# Minibinder design review: Bacillota head decoration protein

The target was a head decoration protein from Bacillota.

Target sequence: MPYVKAIEKFQRANFLASSKVQAFTYLVSDVGVTPDANGKKIVKAGTILPTNDATAVGILYTDVDVTNGPQPGSLIVEAYVLEARLHTAPEDAAKTALKEIKFR

Starting binder sequence: SELRRIMRRIVRGIVRAAMASGSPDKHLEMLREMSAPVLMSYAVGFGIVRGIISRRTGERLEQLIREAGHEAAKRLFLTLYEEILAEERHHQ

Folding the sequences together gives this model.
């Protein structure tokens, strides 16, 4: 059972309502990312990229450490999302732009 | 060129989205700050997610960007952004 438990944990972020998720590789920018107390620049899972507005492309699946410059991450483009669990509320324009994401 | 034609379609969509958000000039400054690889990843992603290009065309676009060079593709993107923004403002 440990292996199955690890697989389930790996495939599900706490803001996803189901396992129906499509994502693709996206290069996550370090521009404007403030270092934390440990000097690391982290773009948090659940961030709408590139901005929370009509230019949105998707929602970041897992944290990405951009301390040493831009890094690849998984960008969710189709999913069922629990809006209340996102660290920042999606703007209406972003929700409209993210046509394949259902916000619950 | 093929690169310019595909890129123009994508950039027009981006400019229209930025205008709808009310801050196309601030959006442009944010894009200038992105490295060329980051900006190209955004352009391809936007094009596919918004249905402007197919995934196959996105793969072709990535190849064209590699052939032209990422810095040259960034310069083209920004030139098109400025050109298209001016066009869109004129037609309003």
């Amino acid at each position: 059972m440990p292996y199955v438990k690890a697989i389930e944990k790996f495939q599900r972020a706490n803001f996803l309502a189901s396992s129906k998720v499509q994502a693709f590789t996206y290069l996550v920018s370090d521009v404007g990312v403030t270092p934390d107390a440990n000097g690391k620049k982290i773009v948090k899972a659940g961030t709408i990229l590139p901005t929370n507005d009509a230019t949105a492309v998707g929602i970041l699946y897992t944290d990405v450490d951009v301390t040493n410059g831009p890094q690849p991450g998984s960008l969710i483009v189709e999913a069922y999302v629990l809006e209340a669990r996102l660290h920042t509320a999606p703007e209406d324009a972003a929700k409209t732009a993210l046509k394949e994401i259902k916000f619950r | 060129s093929e690169l310019r034609r595909i890129m123009r379609r994508i950039v027009r969509g981006i400019v229209r989205a930025a205008m709808a958000s009310g801050s196309p000039d601030k959006h442009l400054e944010m894009l200038r700050e992105m490295s060329a690889p980051v900006l190209m990843s955004y352009a391809v992603g936007f094009g596919i997610v918004r249905g402007i290009i197919s995934r196959r065309t996105g793969e072709r676009l990535e190849q064209l960007i590699r052939e032209a060079g990422h810095e040259a593709a960034k310069r083209l993107f920004l030139t098109l952004y400025e050109e298209i923004l001016a066009e869109e403002r004129h037609h309003q």

All structures and effects on binding were computed by a model rather than measured.

## 1. S41→E and F46→Y

Both substitutions lay in binder helix 3, where S41 hydrogen-bonded to the backbone of target L27 and F46 rested on target V57. The mutant underperformed the starting design in silico by a wide margin and could not be placed reliably, so neither substitution could be singled out. The starting design remained the template, the best design so far and the basis for the next mutant.

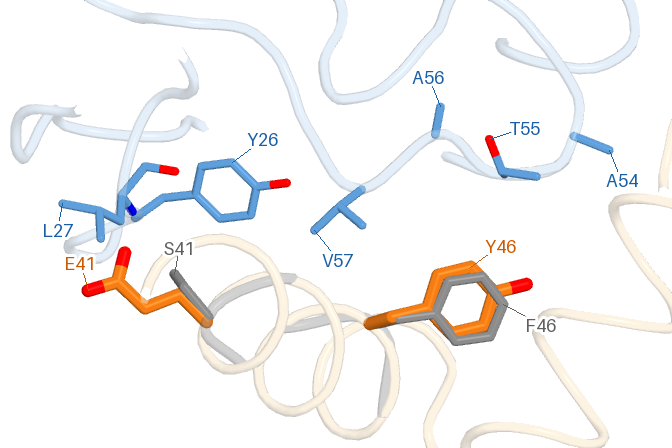
S41→E and F46→Y laid onto the template's pose near target L27 and V57, with old side chains gray, new ones orange and target residues blue. The close-ups each come from a single predicted structure, whose polar contacts are dashed; the text goes by what most predictions agree on, which may be fewer bonds.

## 2. S21→R and G45→W

Binder S21, in helix 1, touched target D53 and hydrogen-bonded to the backbone of target A54, while G45 in helix 3 grazed target V57. The pair was predicted to destabilize the complex severely, and no dependable binding mode emerged. Either large side chain may have needed more room than its site offered.

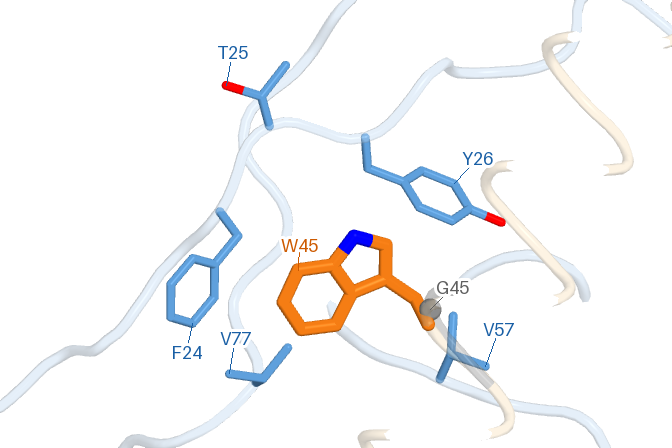
Binder G45→W beside target F24, Y26 and V57.

## 3. P37→D and R50→E

In binder helix 3, P37 brushed target L27, while R50 hydrogen-bonded to the target backbone at A54 and A56 and leaned on target A97. A sharp reduction in affinity was expected, and the mutant's placement was uncertain. Glutamate cannot donate hydrogen bonds to backbone carbonyls as arginine does, a plausible cause, although D37 may have contributed.

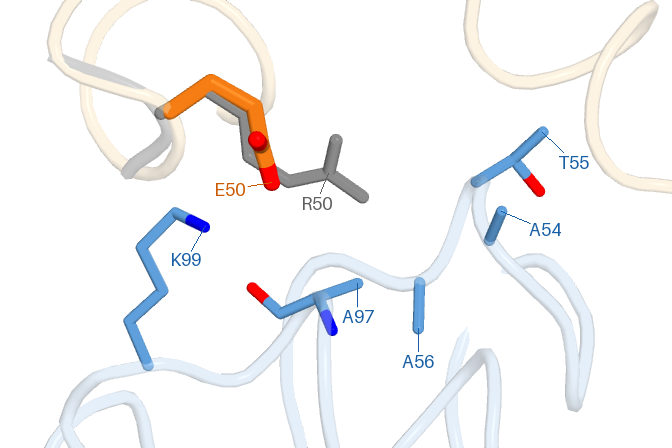
Binder R50→E laid onto the template's pose near target A54, A56 and A97.

## 4. A17→H and R50→T

Binder A17 sat in helix 1 against target T55, and R50 reached the backbone of target A54 and A56. This mutant greatly underperformed the template in silico, with no trustworthy pose. Threonine was probably too short to replace arginine's bonds, and histidine may have crowded the target loop.

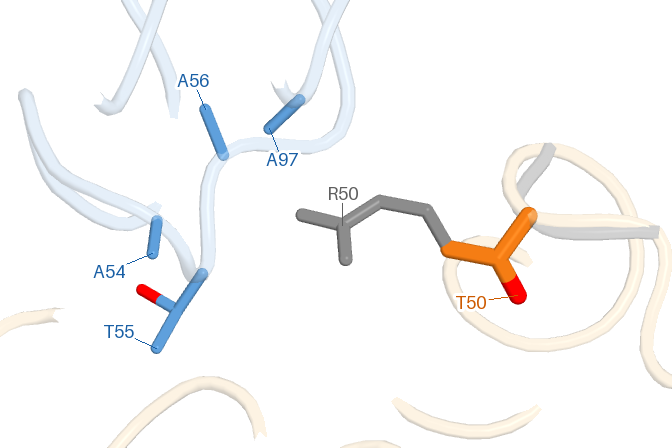
Binder R50→T superimposed on the template's pose by target A54, A56 and A97.

## 5. A17→M and M30→T

Binder A17 contacted target T55, and M30 in helix 2 lay against target T51. Strong destabilization of the complex was predicted. The new contacts could not be established, leaving open whether added bulk at position 17 or a shorter, less helix-friendly residue at 30 was responsible.

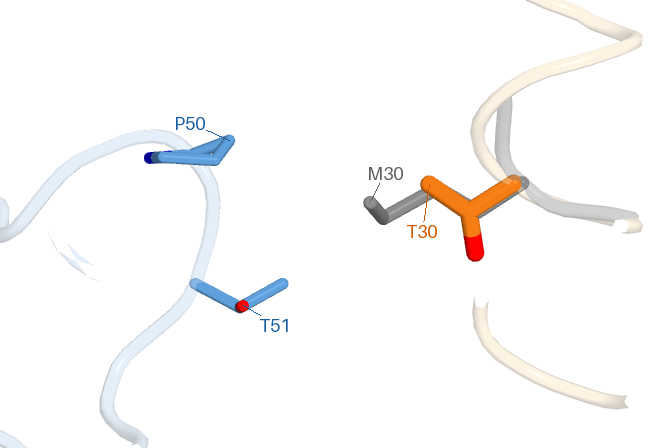
Binder M30→T laid onto the template's pose next to target P50 and T51.

## 6. S41→I

Binder S41 both touched target L27, a strand residue, and hydrogen-bonded to its backbone. Isoleucine here was expected to reduce affinity, and the template was kept. I41 made contact with target Y26 and L27 but lacked the hydrogen bond, suggesting that extra nonpolar contact did not compensate for depriving the strand of a polar partner.

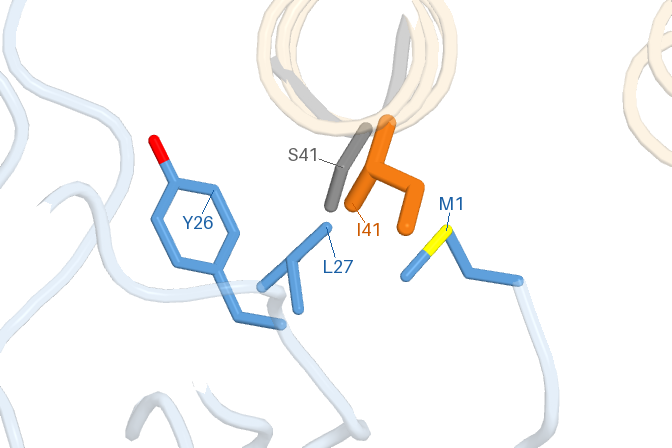
Binder S41→I with target Y26 and L27.

## 7. L31→Y and E33→R

In binder helix 2, L31 had no lasting contact with the target, and E33 lay against target V31. The mutant far outperformed the template in silico and replaced it, carrying both substitutions forward.

Y31 only skimmed target T55, and R33 kept the contact with target V31. Elsewhere, binder M30 parted from target T51 and binder V49 from target V57. These contacts did not explain so large a gain. The charge reversal may have helped, but neither substitution was tested alone.

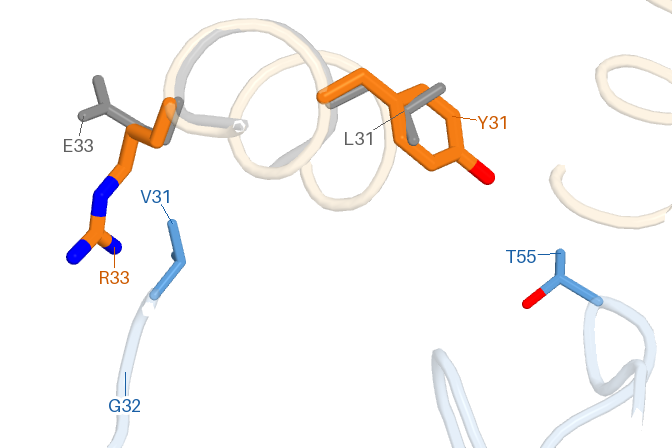
Binder E33→R and L31→Y with target V31, G32 and T55.

## 8. A18→Q and Y42→W

Binder A18, in helix 1, lightly touched target T55. Y42, in helix 3, nestled among target Y26, P50 and V57 and hydrogen-bonded to the backbone of target T55. Relative to the new template, the pair was predicted to destabilize the complex greatly, and no reliable pose was found. Tryptophan may have fitted the tyrosine site poorly, though Q18 could also have interfered.

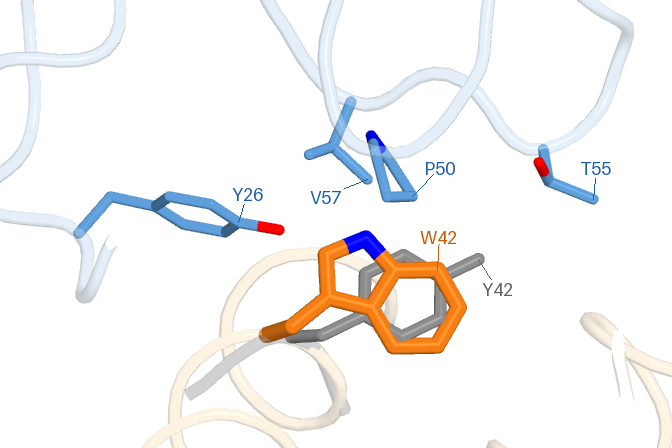
Binder Y42→W laid onto the template's pose among target Y26, P50, T55 and V57.

## 9. P37→M

Binder P37, near the start of helix 3, made only glancing contact with target L27. The mutant performed about as well as the template in silico and was not adopted. M37 touched the same residue just as faintly, suggesting that this peripheral position had little to gain from a longer nonpolar side chain.

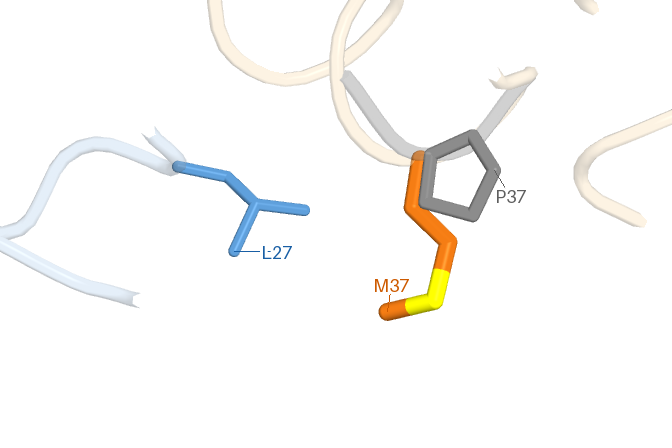
Binder P37→M beside target L27.

## 10. R33→G and V38→R

Binder R33 rested on target V31, and V38 in helix 3 met target loop residues S29 and P70. Affinity was expected to fall steeply, and the mutant had no well-defined placement. Arginine may have been too large for position 38, while glycine removed a contacting side chain and could have loosened helix 2.

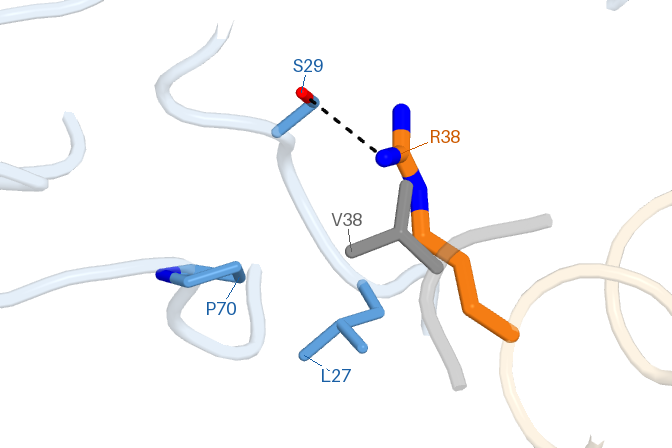
Binder V38→R near target L27, S29 and P70.

## 11. H27→L and Y42→V

Binder H27, in helix 2, hydrogen-bonded to target D53 and touched target T55. Y42 spanned target Y26, P50 and V57 and bonded to the target backbone at T55. In silico, the mutant underperformed severely, yielding no credible pose. Neither new side chain could form hydrogen bonds, and valine lacked the ring's reach, so either substitution could have been costly.

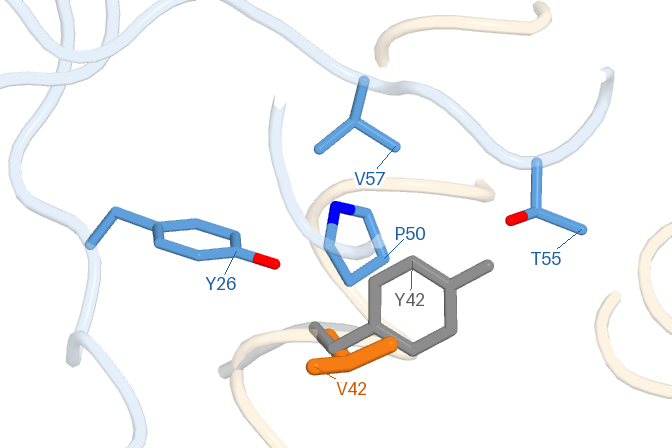
Binder Y42→V with target Y26, P50, T55 and V57.

## 12. A17→F and Y42→F

Binder A17 fitted against target A54 and T55, while Y42 combined its nonpolar contacts with a hydrogen bond to the backbone of target T55. The substitutions were predicted to be strongly destabilizing, and the interface could not be modelled with confidence. Since F42 preserved the ring, crowding by F17 was a plausible cause, but the missing hydroxyl could not be excluded.

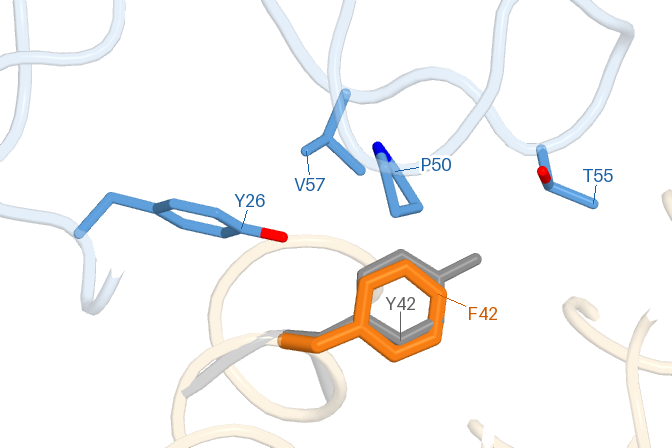
Binder Y42→F superimposed on the template's pose near target Y26, P50, T55 and V57.

## 13. R55→A

Binder R55, in helix 4, lay against target F24. Shortening it to alanine was expected to reduce affinity. A55 made no persistent contact with the target, which suggested that a long side chain was needed to reach the strand from this helix.

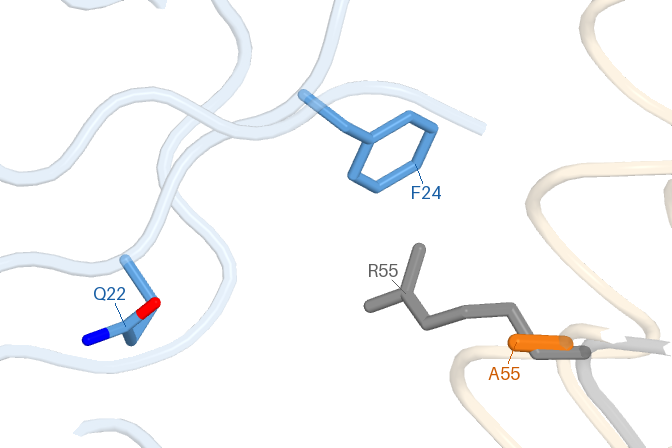
Binder R55→A near target Q22 and F24.

## 14. S21→K and V49→L

Binder S21 touched target D53 and bonded to the backbone of target A54, while V49 in helix 3 contacted target F24 and V77. The mutant underperformed heavily in silico and adopted a different pose. K21 had no stable target contact, and L49 met target V57 instead of the former partners. Losing the serine's bond or enlarging either residue may have displaced the binder.

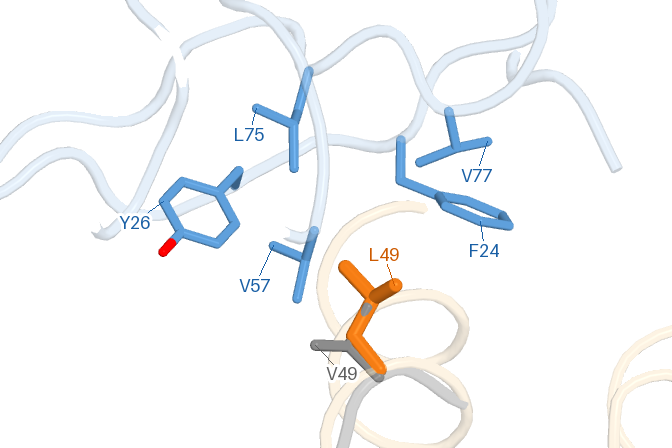
Binder V49→L near target F24, V57 and V77, with the old binder laid onto the new pose.

## 15. S41→E and R55→K

Binder S41 hydrogen-bonded to the backbone of target L27, and R55 leaned on target F24. Together the substitutions were predicted to destabilize the complex. E41 retained both the bond and the contact with target L27, whereas K55 lost steady touch with the target. That pointed tentatively to position 55, though a cost from glutamate's charge remained possible.

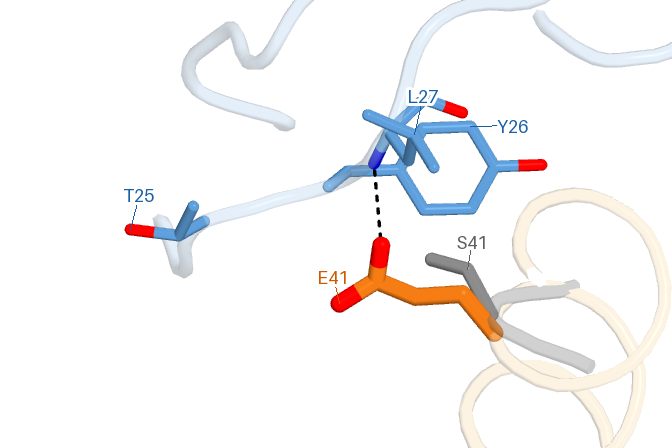
Binder S41→E alongside target T25, Y26 and L27.

## 16. A17→G and H27→W

Binder A17 contacted target A54 and T55, and H27 touched target T55 while hydrogen-bonding to target D53. A large reduction in affinity was expected, and the pose was unresolved. Glycine may have weakened helix 1 and its fit to the loop, or tryptophan may have been too bulky to reproduce histidine's bond.

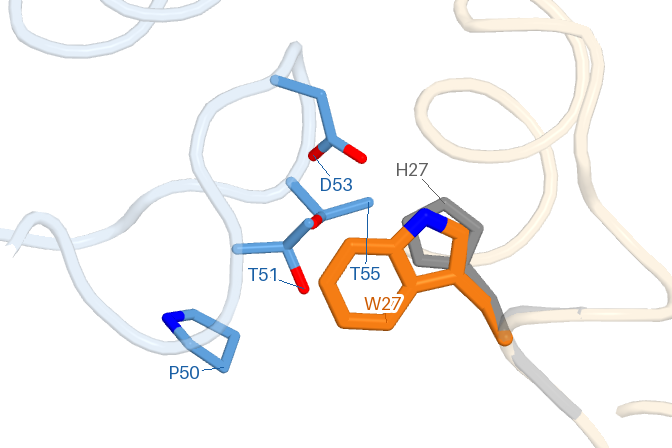
Binder H27→W laid onto the template's pose by target T51, D53 and T55.

## 17. Y31→E and V38→A

Binder Y31 grazed target T55, and V38 sat against target S29 and P70. This mutant outperformed the template in silico, and both substitutions were carried forward.

E31 had no consistent target contact, while A38 touched target L27 as well as S29 and P70. Binder M34 gained contact with target S29 and binder V49 regained target V57, although Y42 lost its bond to the backbone of target T55. The smaller alanine may have let the binder settle closer, but its effect was not separated from that of E31.

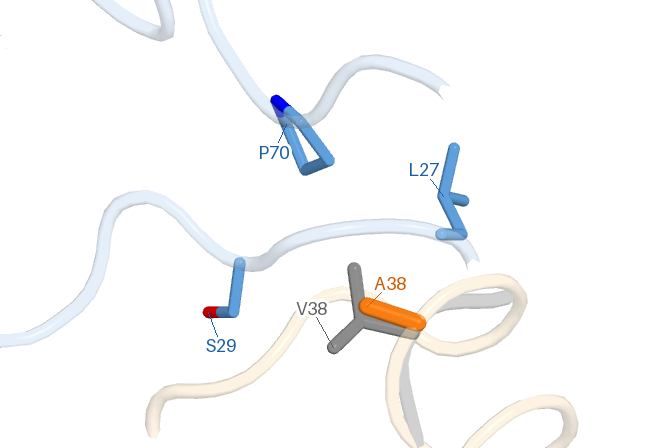
Binder V38→A with target L27, S29 and P70.

## 18. F46→R

In the updated template, binder F46 lay against target T55 and V57. Arginine here was predicted to destabilize the complex greatly.

R46 kept those contacts and added hydrogen bonds to the target backbone at A54 and T55. Binder R50, however, exchanged its backbone bond with target A54 for one with target A97 and came close to the positively charged target K99. Competition between the arginines, charge repulsion and a charged group beside nonpolar target V57 probably outweighed the new bonds.

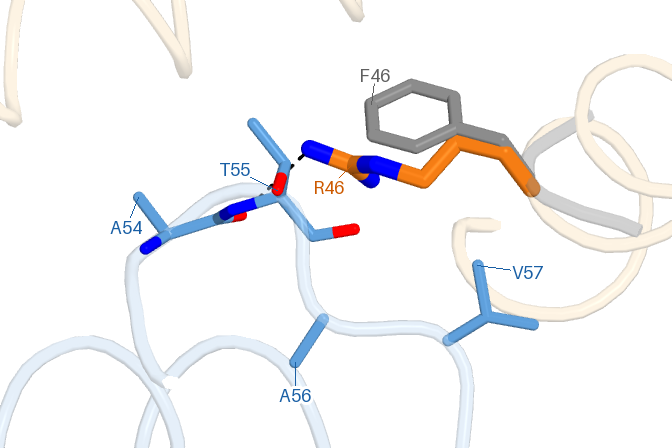
Binder F46→R near target A54, T55, A56 and V57.

## 19. G45→T

Binder G45, in helix 3, only brushed target F24 and V57. Threonine was expected to enhance affinity, and this mutant became the template.

T45 fitted against target Y26 and V57, and binder I48 gained contact with target F24, while binder V49 lost target V57. A compact side chain probably filled space that glycine had left over the strands. The tryptophan in mutant 2 may have overfilled that space, though it was never tested alone.

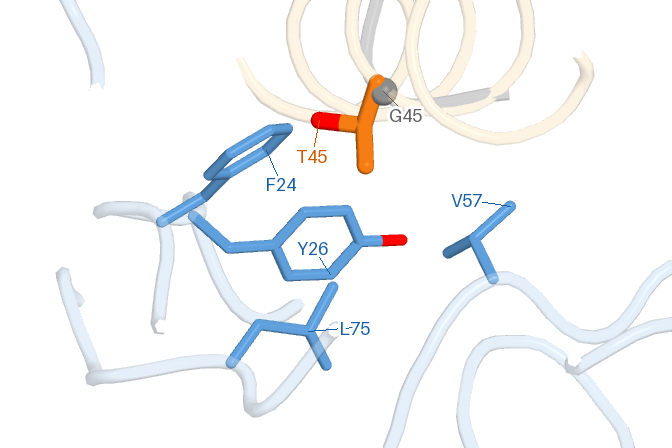
Binder G45→T among target F24, Y26, V57 and L75.

## The final design and what the target wants

Mutant 19 was the best design overall and far outperformed the starting design in silico. It differed from the start by L31→E, E33→R, V38→A and G45→T, and its interface was predicted with confidence.

Final binder sequence: SELRRIMRRIVRGIVRAAMASGSPDKHLEMERRMSAPALMSYAVTFGIVRGIISRRTGERLEQLIREAGHEAAKRLFLTLYEEILAEERHHQ

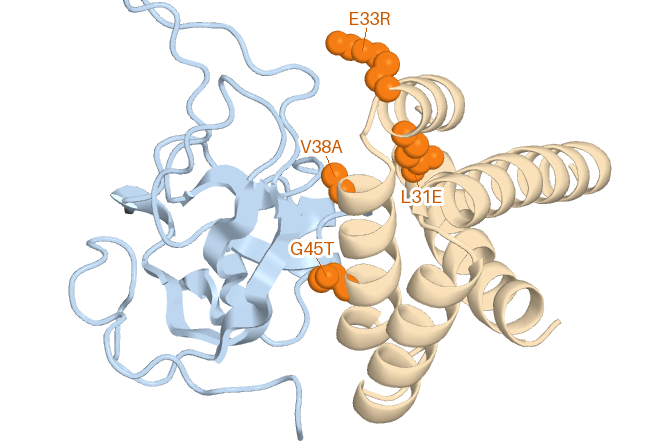
The whole final complex, with the target pale blue, the binder pale orange and the side chains that differ from the start as orange spheres.

The predictions favored an interface carried by binder helix 3, with side chains sized to the target's largely nonpolar strands and nearby loops. That meant a small residue at 38 against target L27, S29 and P70, and a compact one such as threonine at 45 against target Y26 and V57. Binder Y42 and F46 supplied aromatic rings around target V57, while binder I48 and V49 covered target F24 and V77 with aliphatic groups.

Around this core, the favored designs kept polar partners for the target backbone: binder S41 for target L27, binder S21 for target A54, and binder R50 for target A54 and A56. Binder A17 fitted the same loop as S21, and binder H27 bonded to target D53. Arginine was favored at binder position 55, where it ended up bonding to target Q22. Binder R33 and E31 each arrived in an improved double mutant, so their individual value remained uncertain, as did that of A38.

Single substitutions argued against isoleucine at binder position 41, arginine at 46 and alanine at 55, while methionine at 37 made no clear difference. Less directly, the double mutants argued against bulky residues at 17, 21, 38 and 45, and against replacing binder H27, Y42 or R50. Overall, the predictions favored modest changes in size that improved the fit while preserving the backbone hydrogen bonds made by binder S21, S41 and R50.